Nanobody swaps against an LprI family protein

A glutamate on one of the target's helices is the most distinctive residue of this site, an acid set beside a hydrophobic strip of isoleucine, valine and phenylalanine. The target is a lysozyme inhibitor LprI family protein from Intestinibacter, and the binder is a nanobody. Every structure and binding outcome here is predicted from a modeled interface, not measured.

Target sequence: MQTDERQQIDDIPWIEVRRIAAESYQMWDDKLNEIYGVLKQELPANEMAALKQEEIQWINERDSAVKQVEIQNGPGTYAPYEMSMTKLSMTRDRCYELVNSYFK

Starting nanobody: QVQLQESGGGLVQPGGSLRLSCAASGFTFSGAVLRWYRQAPGEEREFVAFIAFSGWLTNYADSVKGRFTISRDNGKNTLYLQMNSLKPEDTAVYFCVASREGGDPSWGQGTQVTVSS

The predicted pose of the binder on its target:
């Protein structure tokens, strides 16, 4: 008879796992918006204009990566999870890139 | 109208700890970037720590990294500096500084920290 600590994860409905991934992405997106808001407040206008162009390009790169994940996974419930995980990791990494460039 | 009032300074031995507080009023606290600066006698003001709106984004001067922790409580309109492993070089007046869009930074009056055996 096995009390299986993995069962907390295995017993979590798949819809809950996908929701947690999406909420984690939203948390990092909120952090990215905070970083951007500080830089908008404090950077000179020309540096802020350059940063805005970088962020537009980065958003396009993120959207393209997410679309490739959708294509690769096809129909079913797995694609929304992998799309959320891709958004999460890229957004988190972008937060650290901006912090390292402007705050350290 | 803008008020920043520091407290928690004092005399402490090397290796000791202090927690500074800065009570704020007269502006939207959660919309301000907050900093601690310090000034030793005869020296220029020196950046110590920075914290952004929600409190997760922080930065520190190299001289205090790993020893000092900046935090904020937006519900109490209060900025904090937890100062551990204090050294004689940390002796200074510590200032709370608030920056909002479109305005000059607001400075508190400062609180004295003295680290001496």
């Amino acid at each position: 008879m096995q009390t299986d600590e993995r069962q907390q994860i295995d017993d979590i409905p798949w819809i809950e796992v996908r929701r947690i991934a999406a909420e984690s992405y939203q948390m990092w997106d909120d952090k990215l918006n905070e970083i951007y808001g500080v830089l908008k407040q404090e950077l000179p206008a020309n540096e802020m204009a350059a940063l805005k162009q970088e962020e537009i390009q980065w958003i396009n790169e993120r959207d393209s990566a997410v679309k490739q994940v959708e294509i690769q996974n096809g129909p079913g419930t797995y694609a929304p999870y992998e799309m959320s995980m891709t958004k999460l990791s890229m957004t988190r990494d972008r937060c650290y890139e901006l912090v390292n460039s402007y705050f350290k | 109208q803008v008020q920043l009032q520091e407290s928690g300074g004092g005399l402490v031995q090397p290796g000791g700890s202090l927690r500074l507080s800065c009570a704020a009023s007269g502006f939207t606290f959660s919309g301000a970037v907050l900093r601690w600066y310090r000034q030793a006698p005869g020296e220029e003001r020196e950046f110590v720590a920075f914290i952004a709106f929600s409190g997760w984004l922080t930065n520190y001067a190299d001289s205090v990294k790993g020893r000092f922790t900046i935090s904020r409580d937006n519900g109490k309109n209060t900025l904090y500096l937890q100062m551990n492993s204090l050294k004689p070089e940390d002796t200074a007046v510590y200032f709370c500084v608030a920056s909002r869009e479109g305005g000059d930074p607001s400075w508190g009056q400062g609180t004295q920290v003295t680290v001496s055996s």

Numbering runs sequentially along each chain, with no antibody scheme. The glutamate is the target's E34. The binder's CDR2 covers it and the hydrophobic strip, while CDR1 and CDR3 approach the target's Q41 and E42. Swaps are always in the binder, and each mutant is built on and compared with the incumbent, the best design so far.

V33F enlarges a CDR1 valine that rests against the target's V38. Engineered into the incumbent, the swap is predicted to loosen binding sharply. The mutant has no reliable pose, so its contacts are unknown. The ring may be hard to accommodate among the starting design's side chains.

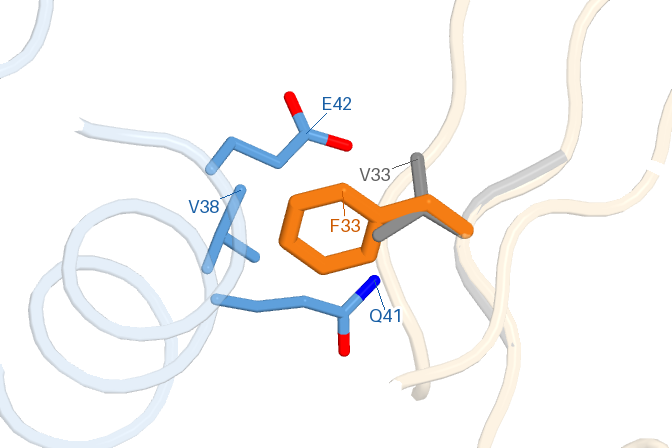
V33F laid onto the earlier pose near target V38, Q41 and E42, with the old side chain gray, the new one orange and target residues blue. In every panel, a dashed line is a polar contact in that particular model; the text counts only contacts that most of the models share.

G31K puts a lysine on a CDR1 glycine that only grazes the target's Q41. In the model it appears inconsequential for binding. The lysine also just grazes Q41, so the position probably lies too far out for the charge to matter. The incumbent stays.

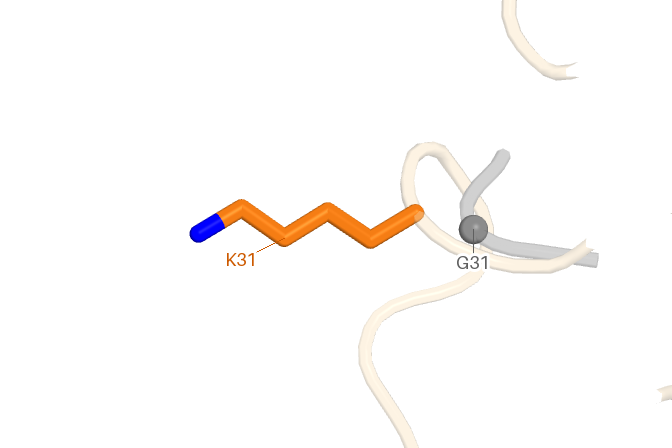
G31K, with no target residue near enough to draw.

L57T and N59D come together in CDR2. The leucine lies against the target's I35, V99 and F103, and the asparagine hydrogen bonds to the F103 backbone. Against the incumbent, this mutant loses heavily on predicted affinity. No dependable pose emerges. Threonine offers less hydrophobic surface and aspartate lacks the amide's hydrogen bond donor, so either could be responsible.

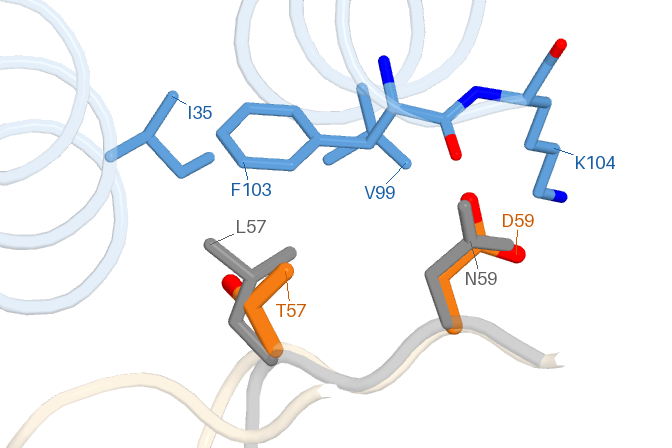
L57T and N59D laid onto the earlier pose, near target I35, V99, F103 and K104.

R35N and F53S are next. R35 in CDR1 forms a salt bridge with the target's E42, while F53 in CDR2 covers the target's E34, G37 and V38 and makes a backbone hydrogen bond to E34. Predicted binding after these swaps is much weaker, and the model cannot place the binder with confidence. A charge and an aromatic face go at once, so their costs cannot be separated.

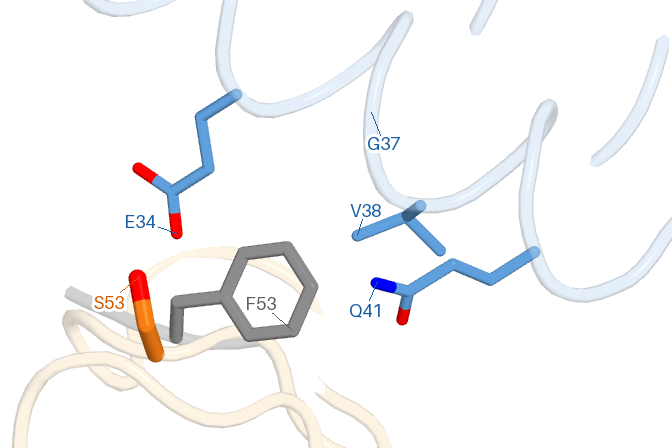
F53S beside target E34, G37, V38 and Q41.

A52I extends a CDR2 alanine that touches only the target's E34. With it in place, the binder is predicted to outbind the incumbent. Isoleucine reaches the target's I35 and V38 as well, probably filling hydrophobic space that a methyl group leaves empty. The binder's F53 loses its backbone bond to E34, L57 leaves I35, and the backbone bond to the target's Q41 passes from S99 to E101. A52I is carried forward.

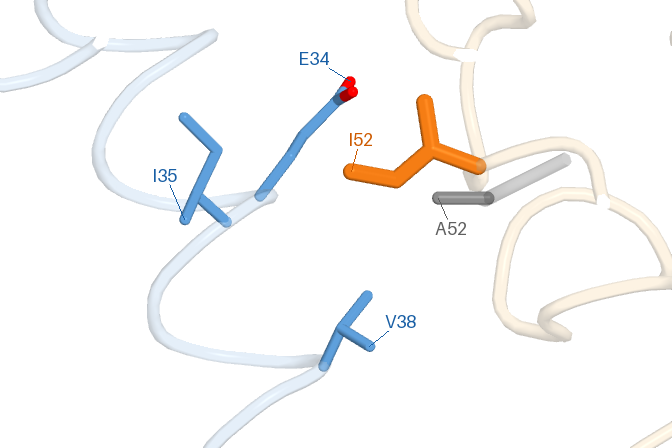
A52I beside target E34, I35 and V38.

V33A trims the CDR1 valine lying against the target's V38. The swap is predicted to preserve binding. Alanine still touches V38, which suggests that valine's extra methyls add little. The binder's W56 loses its hydrogen bond to the target's E34, and E101 its backbone bond to Q41, without evident cost. The incumbent keeps its valine.

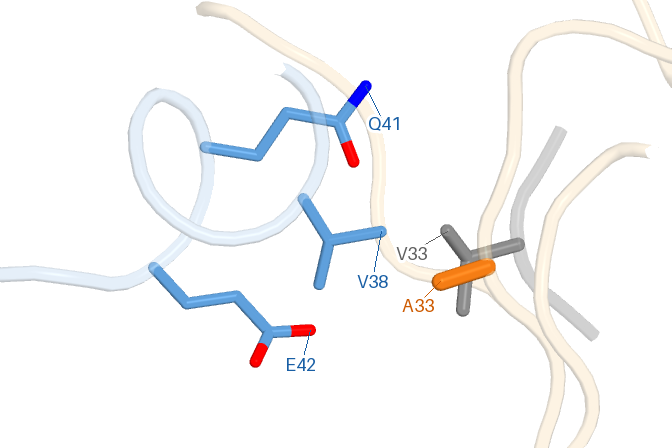
V33A beside target V38, Q41 and E42.

L57W and E101S alter the CDR2 leucine on the target's V99 and F103, and the CDR3 glutamate that leans on the target's Q41 and bonds to it through the backbone. The pair appears detrimental to predicted binding. The pose changes: tryptophan meets the target's W28, K31, C95, Y96 and V99, while serine hydrogen bonds to E42 and touches F103. The indole may be too bulky for the original arrangement, though neither swap is isolated.

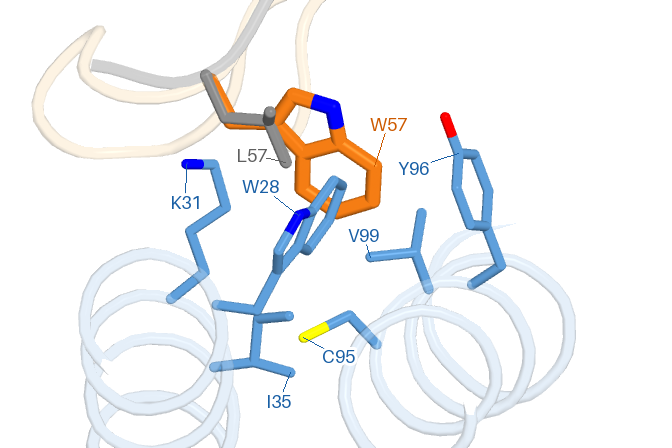
L57W, with the old binder laid onto the new pose, near target W28, K31, I35, C95, Y96 and V99.

F53Y adds a hydroxyl to the ring over the target's E34, G37 and V38, and G103E replaces a CDR3 glycine with no steady target contact. Against the incumbent, the mutant wins on predicted affinity. Tyrosine keeps E34 and V38 but leaves G37, the new glutamate finds no lasting partner, and the binder's E101 stops leaning on the target's Q41. These contacts do not explain the gain. Both swaps are carried forward.

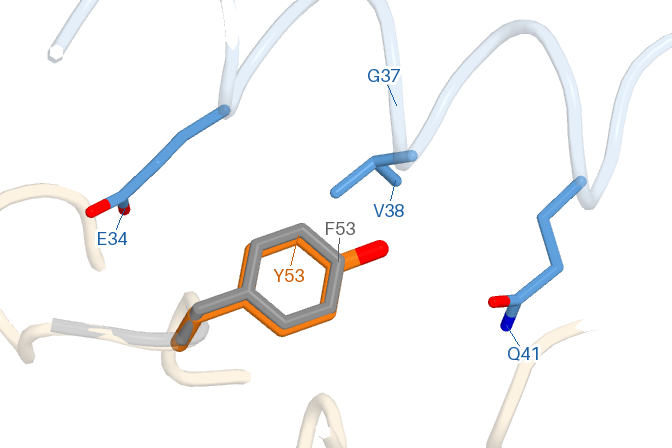
F53Y beside target E34, G37, V38 and Q41.

I52A and Y53F restore the starting CDR2, removing the isoleucine on the target's E34, I35 and V38 and the tyrosine on E34 and V38. Modeled binding after the pair is weaker. Alanine touches only E34. Several starting contacts return, including F53's backbone bond to E34 and L57's contact with I35, but they apparently do not compensate. The retained G103E is not enough to match the incumbent.

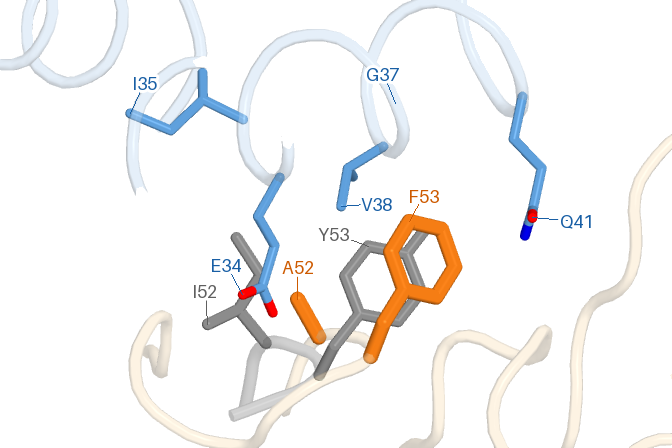
Y53F and I52A beside target E34, I35, G37, V38 and Q41.

Y53L and N59R replace the CDR2 ring on the target's E34 and V38 and the amide bonded to its F103 backbone. With them in place, the binder is predicted to underperform the incumbent badly. Leucine hardly reaches E34, and arginine lies against the target's F103 and K104 without the hydrogen bond. Lost ring packing and a positive charge beside a lysine are both plausible costs.

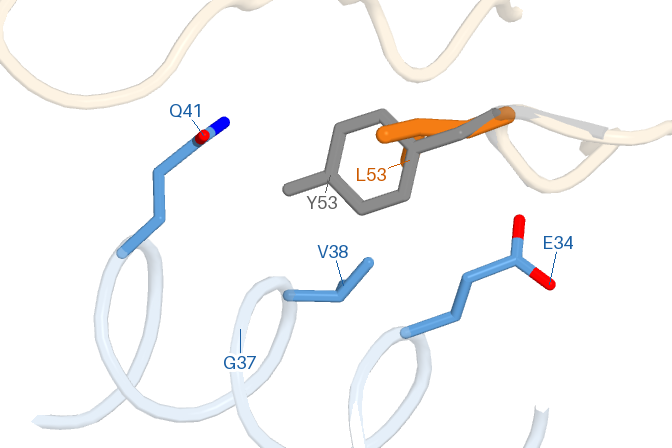
Y53L beside target E34, G37, V38 and Q41.

R100V and E101W change neighbors in CDR3, where the arginine brushes the target's Q41 and the glutamate makes a backbone hydrogen bond to it. Together they are predicted to loosen binding. Valine still only brushes Q41, while tryptophan keeps the bond and settles against the target's K40 and Q41. The added contact does not explain the loss, but this polar edge may prefer charged side chains.

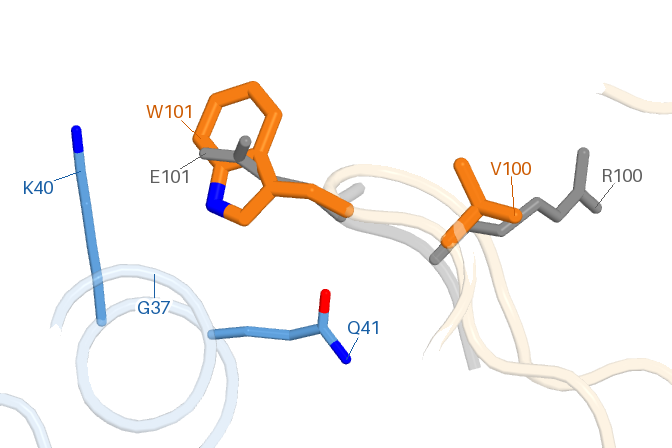
E101W and R100V near target G37, K40 and Q41.

Y53F and W56F alter the CDR2 aromatics. The tyrosine sits on the target's E34 and V38, and the tryptophan lies across its K31 and I35 while hydrogen bonding to E34. The pair appears strongly detrimental to modeled binding, and no trustworthy pose results. Phenylalanine at 53 was compatible with a pose in earlier designs, which casts suspicion on W56F without isolating it.

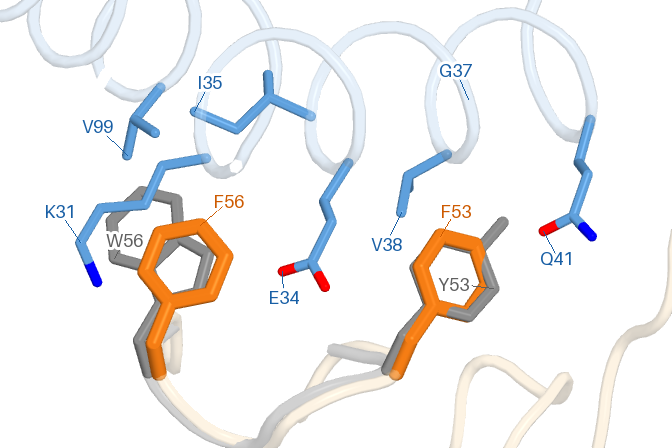
W56F and Y53F near target K31, E34, I35, V38 and Q41.

V33F returns, now paired with S99N in CDR3. In this incumbent the valine only skims the target's V38, Q41 and E42, and the serine skims Q41. The mutant wins on predicted affinity. Phenylalanine sits firmly against V38, Q41 and E42, whereas asparagine makes only glancing contact with Q41 and E42. The ring is the likelier contributor, though it is not isolated. Since V33F alone fared badly in the starting design, its value probably depends on the intervening swaps or on S99N. Both swaps are carried forward.

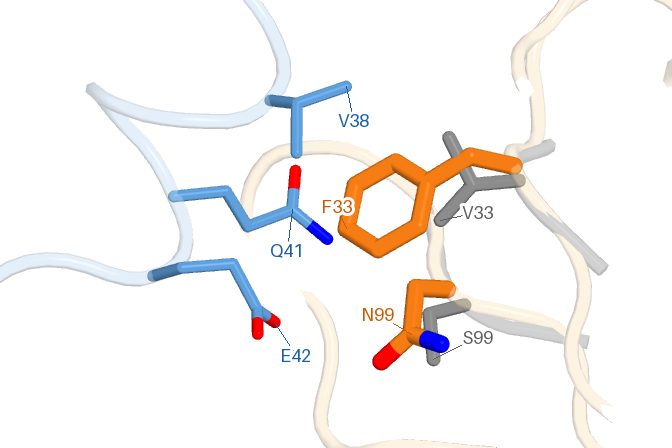
V33F and S99N beside target V38, Q41 and E42.

S54H and L57A affect the CDR2 serine that hydrogen bonds to the target's E34 through both backbone and side chain, and the leucine on its V99 and F103. Predicted binding after these swaps is far weaker. Histidine scarcely touches E34, and alanine keeps V99 but loses F103. A close polar fit and hydrophobic cover disappear together, and either may matter.

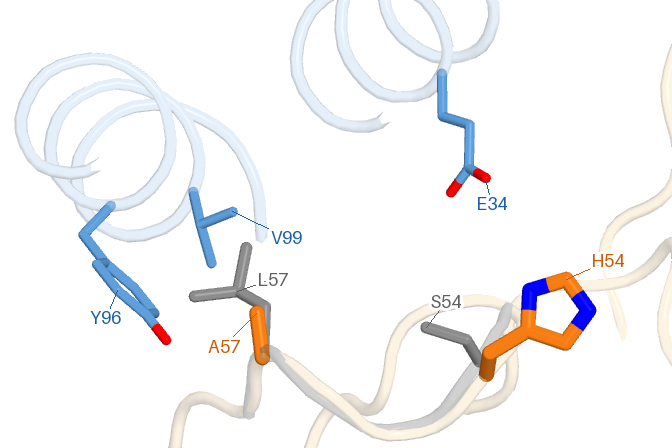
L57A and S54H, with the old binder laid onto the new pose, near target E34, Y96 and V99.

F33V and W56F shrink the CDR1 ring on the target's V38, Q41 and E42 and the CDR2 indole that covers K31 and I35 and bonds to E34. With both in place, the binder is expected to fall far short of the incumbent. Valine again only skims its partners, and F56 touches the target's K31, E34 and I35 but cannot donate a hydrogen bond. Both losses may contribute.

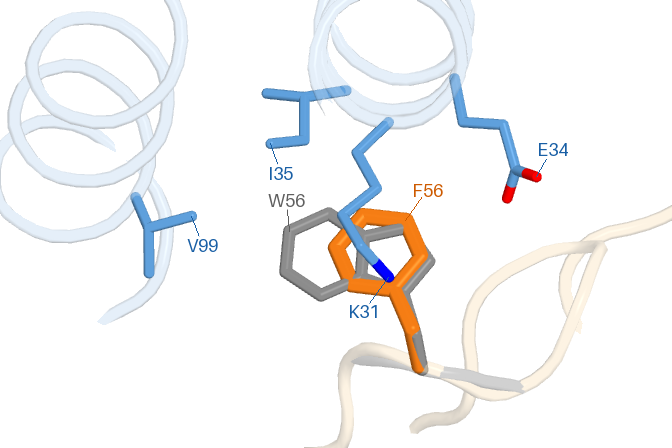
W56F beside target K31, E34, I35 and V99.

W56N alone replaces that indole, which lies on the target's K31 and I35 and bonds to E34. The swap is predicted to loosen binding severely, leaving no credible pose. Asparagine can donate a hydrogen bond but lacks tryptophan's reach and surface. Since the V33A mutant lost the E34 bond at no evident cost, the broad ring may be the more important feature.

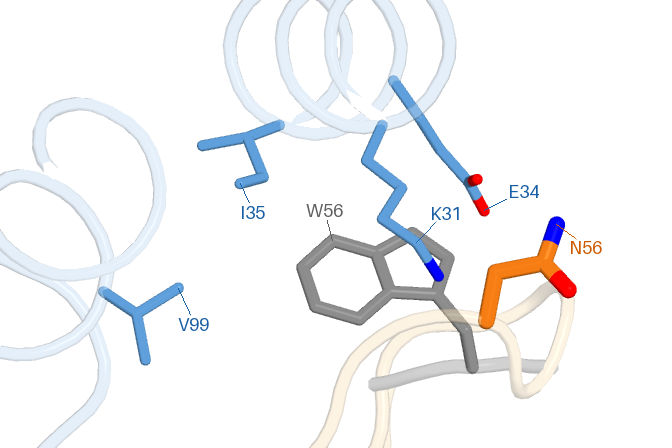
W56N beside target K31, E34, I35 and V99.

I52A alone removes the CDR2 isoleucine against the target's E34, I35 and V38. It appears highly detrimental to computed binding. Alanine retains only E34. The binder's Y53 gains a backbone bond to E34 and E101 leans on the target's Q41, but neither makes up the loss. This supports the inference that position 52 needs to fill hydrophobic space.

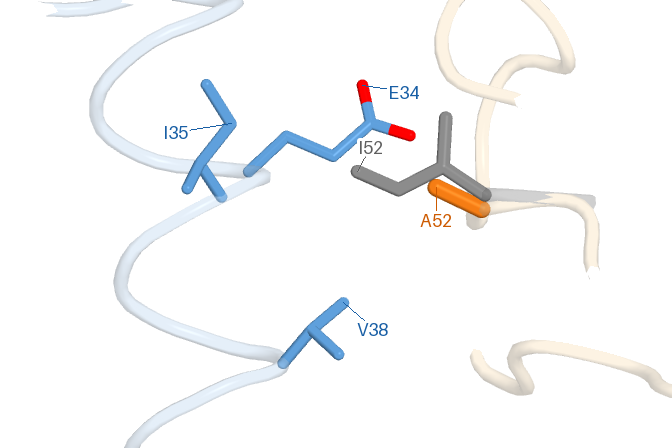
I52A beside target E34, I35 and V38.

F33Y adds a hydroxyl to the CDR1 ring on the target's V38, Q41 and E42. Against the incumbent, the mutant ties on predicted affinity. Tyrosine keeps those contacts and hydrogen bonds to E42, and the binder's G102 and E103 gain backbone bonds to Q41. These exposed bonds may merely replace bonds to water. The incumbent keeps phenylalanine.

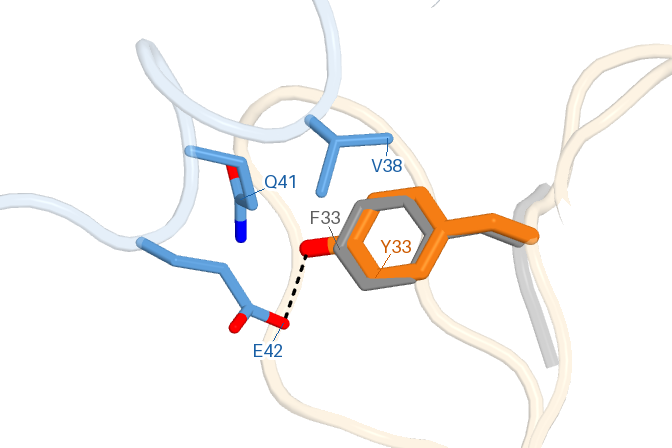
F33Y beside target V38, Q41 and E42.

Y53T and E101S replace the CDR2 ring on the target's E34 and V38, and the CDR3 glutamate that now forms a salt bridge with the target's K40 alongside its backbone bond to Q41. Modeled binding after the pair is much weaker. Threonine only grazes E34 and serine only grazes Q41, although the binder's E103 gains a backbone bond to Q41. The missing ring and the missing salt bridge probably share the cost, in unknown proportion.

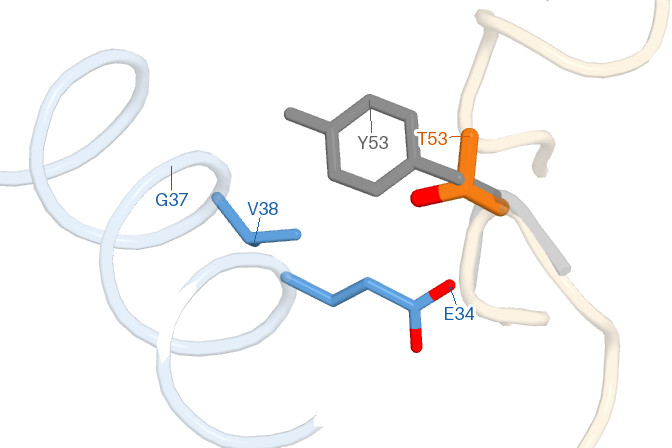
Y53T beside target E34, G37 and V38.

The best design overall carries V33F, A52I, F53Y, S99N and G103E. It is predicted to bind far better than the start, with a confidently modeled interface.

Final nanobody: QVQLQESGGGLVQPGGSLRLSCAASGFTFSGAFLRWYRQAPGEEREFVAFIIYSGWLTNYADSVKGRFTISRDNGKNTLYLQMNSLKPEDTAVYFCVANREGEDPSWGQGTQVTVSS

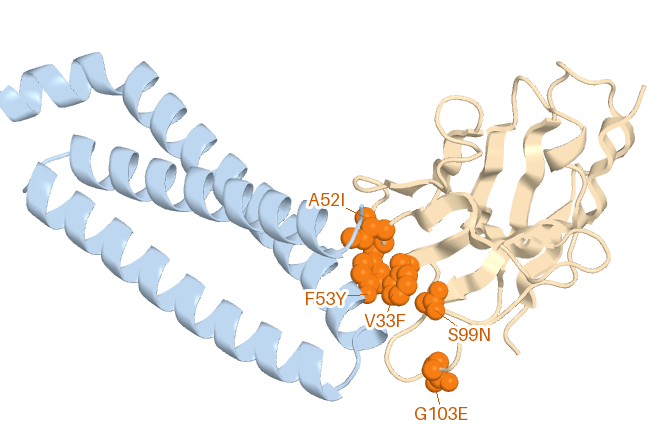
The final complex, with the target pale blue, the binder pale orange and side chains that differ from the start as orange spheres.

Against this target, the predictions favor a binder that covers the hydrophobic strip and surrounds E34. The clearest preferences, each tested alone, are isoleucine over alanine at binder position 52, against the target's I35 and V38, and tryptophan over asparagine at 56, across its K31 and I35. Paired swaps also point to an aromatic ring at 53, a small hydrogen bonding serine at 54, a medium hydrophobic leucine at 57 and an amide at 59 for the target's F103 backbone. The binder's F50, never varied, adds cover on the target's V38 and F103.

At the polar edge, the favored design pairs binder R35 with target E42 and binder E101 with target K40, though neither salt bridge is tested alone. Phenylalanine or tyrosine suits binder position 33 in the later background, but phenylalanine does not suit the starting one. The predictions argue against shrinking the CDR2 contacts or crowding positions 54 and 57, and they show no reward for a lysine at binder position 31 or for extra hydrogen bonds at the rim.